Designing a minibinder against ribosomal protein bS6

The target is the small ribosomal subunit protein bS6 from Clostridia, and the binder is a helical protein of 93 residues.

Target sequence: MNKYESVIIVNPNIDEAGLKALEEKFTGLINENGKVESVENMGKKRLAYEIKKFKEGTYMLFNFEANPDSIKELERVYRITDDVIKFIVVRKED

Starting design: SSKEWKRIFREHAKKEIEEAKEEAKEEGIEGDEDELEELKEAVEEWLEKLPTPRELKNAVMAAIEKYKGVLKVVRHLFNLASLFIVIWDKENQ

The predicted pose of the binder on its target:
Amino acid sequence: MNKYESVIIVNPNIDEAGLKALEEKFTGLINENGKVESVENMGKKRLAYEIKKFKEGTYMLFNFEANPDSIKELERVYRITDDVIKFIVVRKED
Amino acid sequence: SSKEWKRIFREHAKKEIEEAKEEAKEEGIEGDEDELEELKEAVEEWLEKLPTPRELKNAVMAAIEKYKGVLKVVRHLFNLASLFIVIWDKENQ
Repeated sequence: MNKYESVIIVNPNIDEAGLKALEEKFTGLINENGKVESVENMGKKRLAYEIKKFKEGTYMLFNFEANPDSIKELERVYRITDDVIKFIVVRKED
Repeated sequence: SSKEWKRIFREHAKKEIEEAKEEAKEEGIEGDEDELEELKEAVEEWLEKLPTPRELKNAVMAAIEKYKGVLKVVRHLFNLASLFIVIWDKENQ
């Protein structure tokens, strides 16, 4: 297993329950082939340039361990989730 | 690692640029494909020379005037760099 960090930008207009549902969705997915170490809601931040007409977004940071083979599926799920505006997944150095 | 963020940034940037090139081709937008190819080459040069995502973000900002014909893509690259800054700052603070 490798260690990863992932940052996502989420629709700032969803309510707290919706945000928790997304958190549970992604942590559940990660835990299928890895282990979530932490999740941080970094709050709403103004975007340097608007994306899909959003001038701000809610940033979430995930730290986790996962099988490298599972990362493509996580990225696929992020990509098809409408409330996820942008994302990255980066492997941490050993 | 410093090379890992560059690999992932390149991957996302190539995807954005290729999608914009396909859109321009389908719509027949003259000149955008050439400008997007120049932007792709600029991204490679920035990734080769710049050690941090903050320096990359600054380079993208400085290039806005040069690439204003494809500004939508340039803005995506700028916002993309901002996500890597979040990870960078967490790892180096």

All structures and outcomes here come from computational prediction, not measurement, and real binding may differ.

The binder lays helix 4 across the target's strands, where its Leu83, Phe84, Val86 and Ile87 cover a hydrophobic patch that includes target Val7, Ile9, Ile88 and Val90. Earlier in that helix, Arg75, Phe78 and Asn79 meet the target loop around Tyr49. Helix 1 runs alongside, with Glu16 forming a salt bridge to target Lys86.

1. L80F is predicted to leave the design a weaker binder than the start, which remains the current lead. Binder Leu80 only grazes target Ile88, and the variant cannot be placed on the target reliably. The larger ring may not fit, but there are no dependable contacts to confirm this.

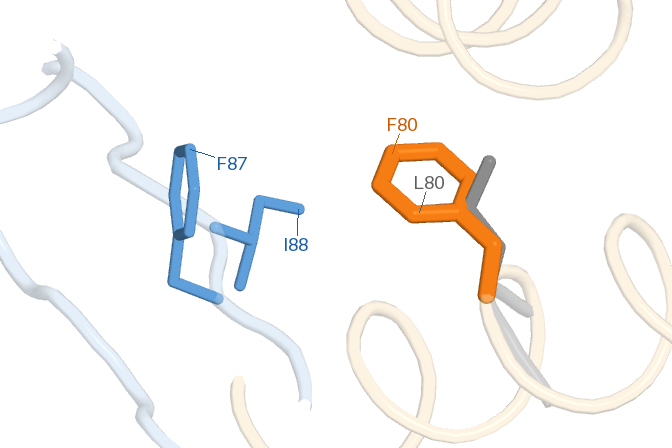
L80F beside target Phe87 and Ile88, with the old side chain gray, the new one orange and target residues blue. These views use one predicted model apiece and draw its polar contacts as dashes; only those that persist from model to model count as bonds in the text.

2. What S1R+V86L produces is weaker predicted binding, and the pair is dropped. In the current lead, Ser1 touches target Glu93, while Val86 sits against target Val7, Met42 and Tyr59. The variant has no trustworthy binding position. Leucine might crowd the valine's site, but either mutation could be responsible.

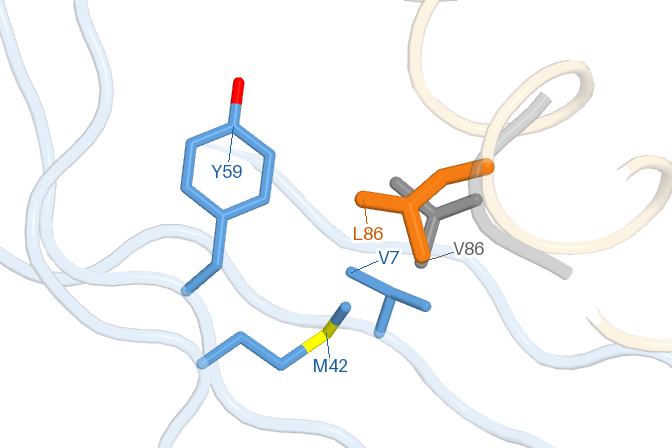
V86L with target Val7, Met42 and Tyr59.

3. The R75E variant's modelled binding outperforms that of the current lead, which it replaces. Both side chains rest on target Tyr49. The changes lie mostly around target Lys86, which gains a salt bridge from binder Glu19 and packing from Glu16, while losing its hydrogen bond to His76 and its contact with Leu83. Binder Ile64 also leaves Tyr49. Any benefit may therefore be indirect.

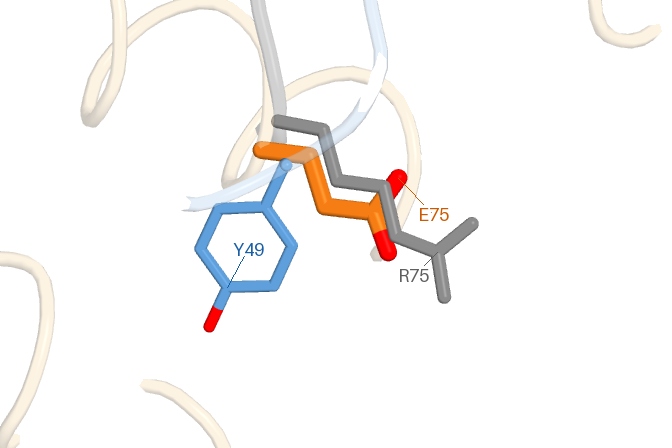
R75E beside target Tyr49.

4. E75H is expected to leave the design about as good a binder, so Glu75 stays. Histidine lies against target Tyr49 as glutamate does, suggesting that this contact needs no particular charge.

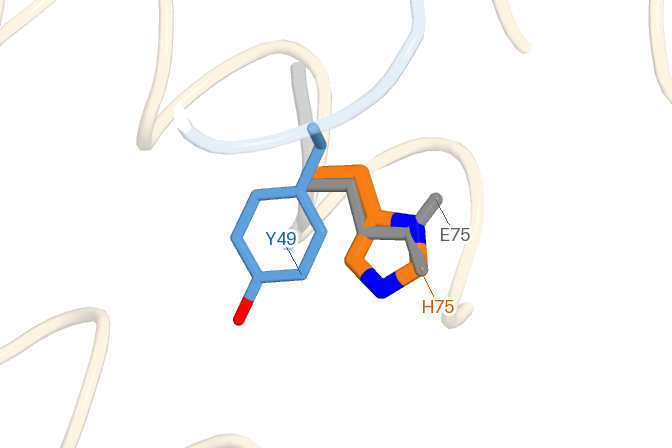
E75H beside target Tyr49.

5. What E91R produces is tighter computed binding, and the variant becomes the current lead. Binder Glu91, at the end of helix 4, presses a negative charge against target Glu5. Arginine forms a salt bridge there instead, touches target Lys92 and hydrogen-bonds to the backbone of the target's own Arg91. The gain could come from these additions or simply from removing a poorly placed glutamate.

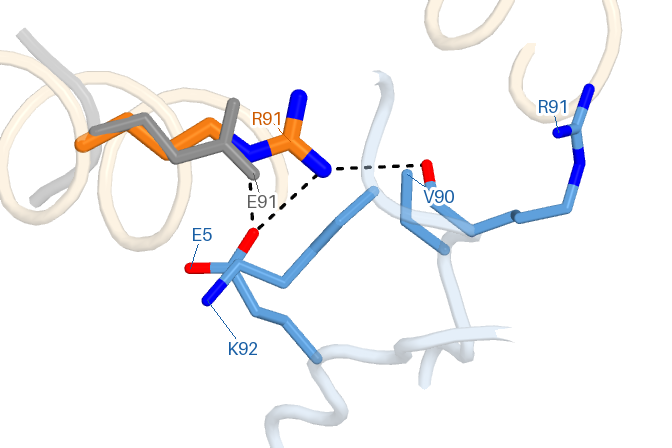
E91R with target Glu5, Val90, Arg91 and Lys92.

6. The R91D variant's predicted binding roughly parallels that of the current lead, which keeps Arg91. Aspartate gives up the arginine's contacts and returns a negative charge to the neighborhood of target Glu5, though without packing against it. The salt bridge thus seems dispensable, and the preceding gain may owe more to removing the longer acid.

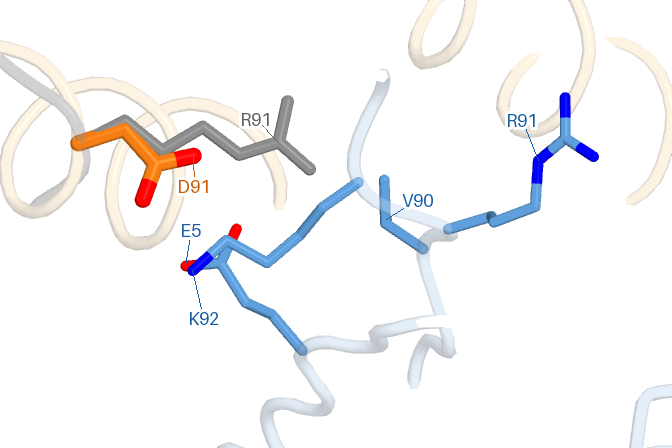
R91D with target Glu5, Val90, Arg91 and Lys92.

7. L83M leaves the design an equally good binder, or nearly so, in the prediction, and Leu83 stays. Leucine contacts target Ile9, Tyr59 and Ile88. Flexible methionine exchanges Tyr59 for target Val7, Lys86 and Phe87, but touching more residues brings no evident advantage.

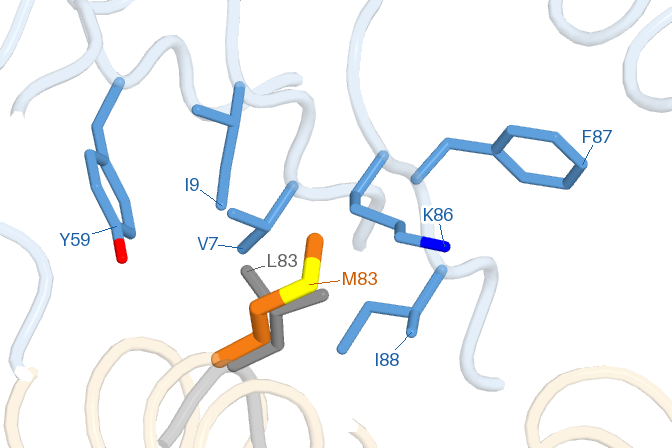
L83M among target Val7, Ile9, Tyr59, Lys86, Phe87 and Ile88.

8. What F78A produces is tighter modelled binding, and the mutation is carried forward. Binder Phe78 lies on target Ala48 and Tyr49, whereas alanine reaches only Tyr49. With the ring gone, binder Asn79 gains a hydrogen bond to the Ala48 backbone, and both it and binder Ile64 settle against Tyr49. The smaller side chain probably lets its neighbors approach the loop.

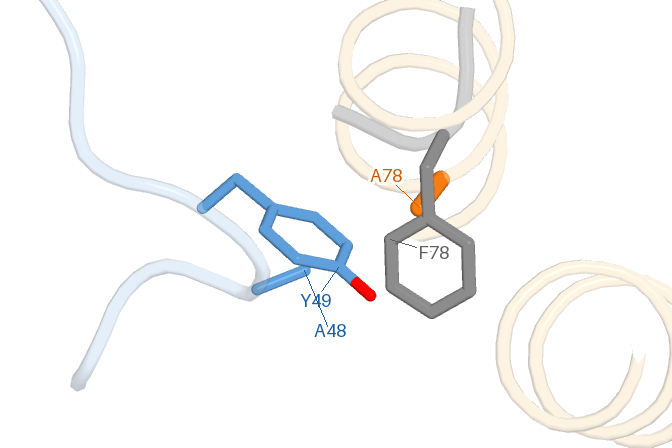
F78A beside target Ala48 and Tyr49.

9. The I8E+L83M variant's computed binding surpasses that of the current lead, and both mutations are kept. In helix 1, Ile8 scarcely reaches target Val90, while Glu8 packs against it. Met83 keeps the leucine's present contacts with target Val7, Ile9, Lys86 and Ile88 and adds Phe87. Binder His12 gains a hydrogen bond to the backbone of target Val89, and binder Glu4 meets target Lys92, although binder Arg7 nears the like charge of target Arg91. Since L83M alone is neutral in an earlier background, I8E or the combination may be responsible.

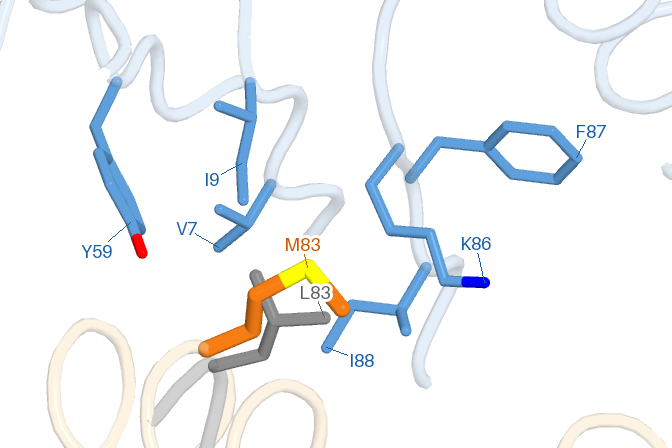
L83M, one mutation of the pair, among target Val7, Ile9, Tyr59, Lys86, Phe87 and Ile88.

10. H76F is predicted to leave the design a much weaker binder and is rejected. His76, in helix 4, only brushes target Lys86, and phenylalanine makes no lasting target contact. Yet binder Glu16 and Glu19 both lose their salt bridges to Lys86, and binder His12 leaves target Ile88. A wholly nonpolar side chain may disturb this charged cluster.

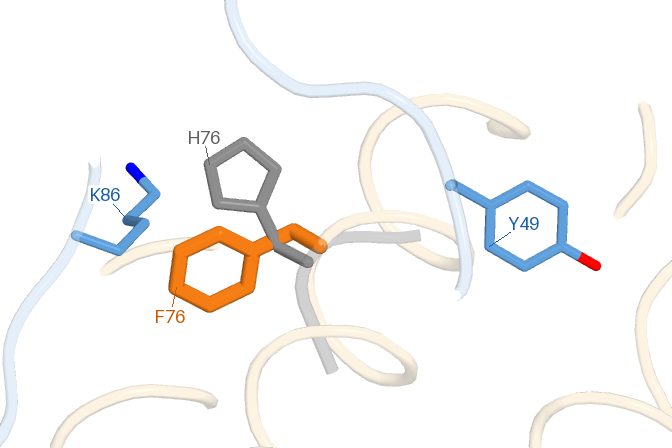
H76F with target Tyr49 and Lys86.

11. What E75Q+F84L produces is weaker expected binding, so neither mutation is kept. Gln75 still rests on target Tyr49, but where Phe84 spans target Ile88 and Val90, leucine reaches only Ile88. Binder Glu4, Asn79 and Lys90 also lose packing against target Lys92, Tyr49 and Glu40, respectively. Reduced hydrophobic cover is a plausible cause, though F84L is not tested alone.

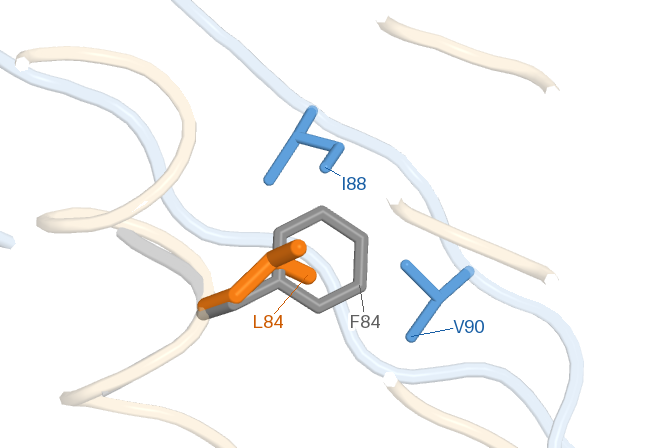
F84L beside target Ile88 and Val90.

12. The G31I variant's modelled binding is on a par with that of the current lead, which keeps Gly31. Neither residue at this binder loop position holds a contact with the target. Binder Arg7 moves away from target Arg91, without apparent benefit.

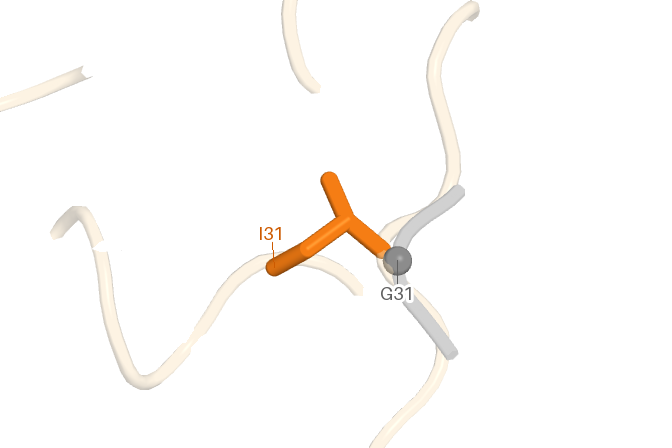
G31I, with no target residue near enough to draw.

13. E4Q is computed to leave the design a similarly good binder, and Glu4 stays in helix 1. Glutamate touches target Lys92 and Glu93 and hydrogen-bonds to the Glu93 backbone. Glutamine still touches Glu93 and bonds to the backbone of target Arg91 instead, apparently an even trade.

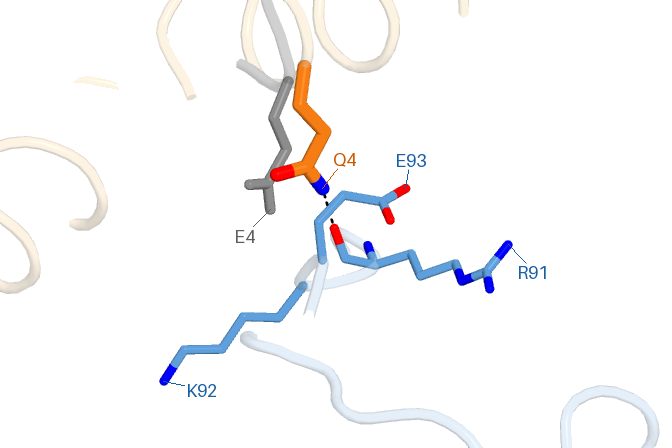
E4Q with target Arg91, Lys92 and Glu93.

14. What H76Y produces is essentially unaltered predicted binding, so His76 is retained. Tyrosine packs against target Lys86, which histidine only skims. Binder Glu16 and Ile87 gain packing on target Lys86 and Ile88, respectively, while binder Lys90 loses its packing on target Glu40. Tyrosine differs from phenylalanine only by a hydroxyl, which suggests that a polar group matters here.

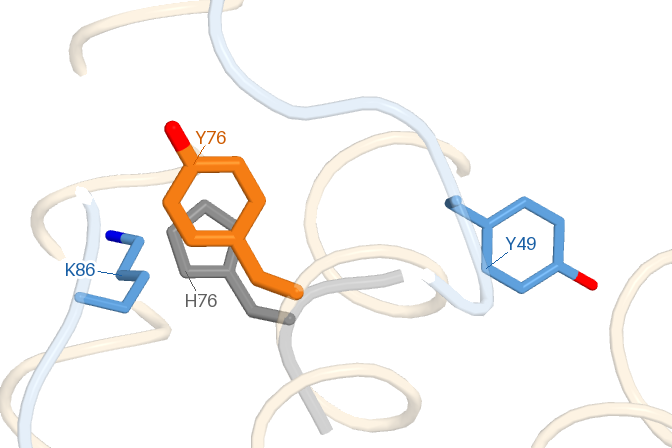
H76Y with target Tyr49 and Lys86.

15. The E75R variant's expected binding about matches that of the current lead, and Glu75 stays. Either residue lies on target Tyr49. This reverses variant 3 at no clear cost, which the contacts do not explain. The earlier advantage may depend on the surrounding sequence.

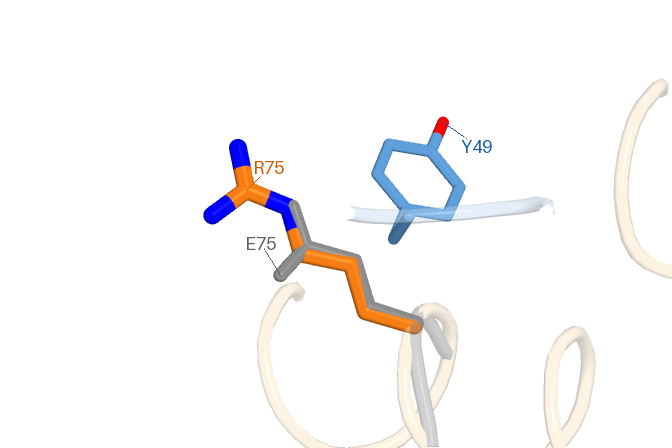
E75R beside target Tyr49.

16. H76V is predicted to leave the design a far weaker binder and is discarded. Valine lacks even the histidine's light touch on target Lys86. Binder Asn79 loses its packing on target Tyr49, and binder Arg7 shifts away from target Arg91. Loss of polarity again fits, and the β-branched valine may also suit the helix poorly.

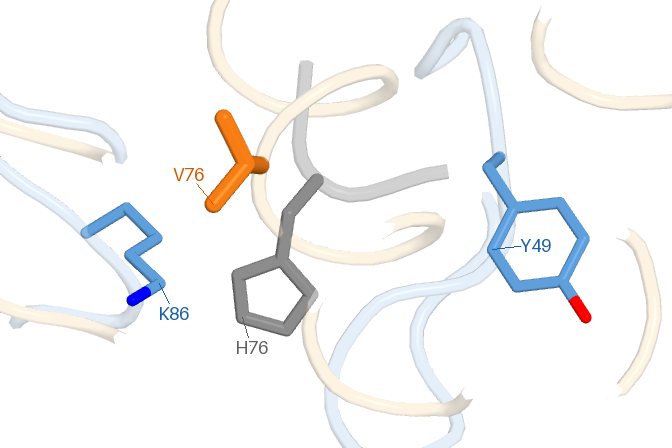
H76V with target Tyr49 and Lys86.

The best design overall is variant 9, which carries I8E+R75E+F78A+L83M+E91R. It is predicted to bind far better than the start, and its interface is modelled with confidence.

Final design: SSKEWKREFREHAKKEIEEAKEEAKEEGIEGDEDELEELKEAVEEWLEKLPTPRELKNAVMAAIEKYKGVLKVVEHLANLASMFIVIWDKRNQ

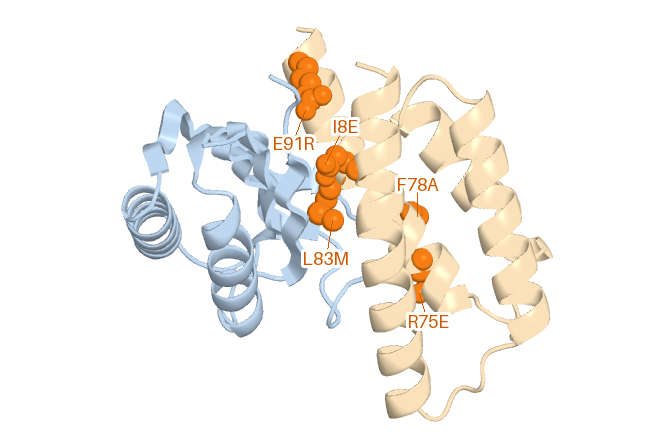
The final complex, with the target pale blue, the binder pale orange and side chains that differ from the start as orange spheres.

The predictions favor a binder that covers the hydrophobic patch on the target's strands with a nonpolar helix face: methionine or leucine at 83, phenylalanine at 84, valine at 86 and isoleucine at 87. At the target's Tyr49 loop, they favor a small residue at binder position 78, beside an Asn79 that hydrogen-bonds to the loop backbone. Position 75 accepts several polar side chains.

Around this core, the favored design pairs binder Glu16 and Glu19 with target Lys86, and binder Lys90 with target Glu40, while its Glu8 and His12 meet target Val90 and the Val89 backbone. Binder position 91, facing target Glu5, does better with arginine than glutamate, although aspartate is tolerated. Phenylalanine at 78 or 80 is disfavored, as are the pairs S1R+V86L and E75Q+F84L. Above all, the predictions favor a polar ring, histidine or tyrosine, at binder position 76, where phenylalanine and valine carry the largest penalties despite how little the original residue touches the target.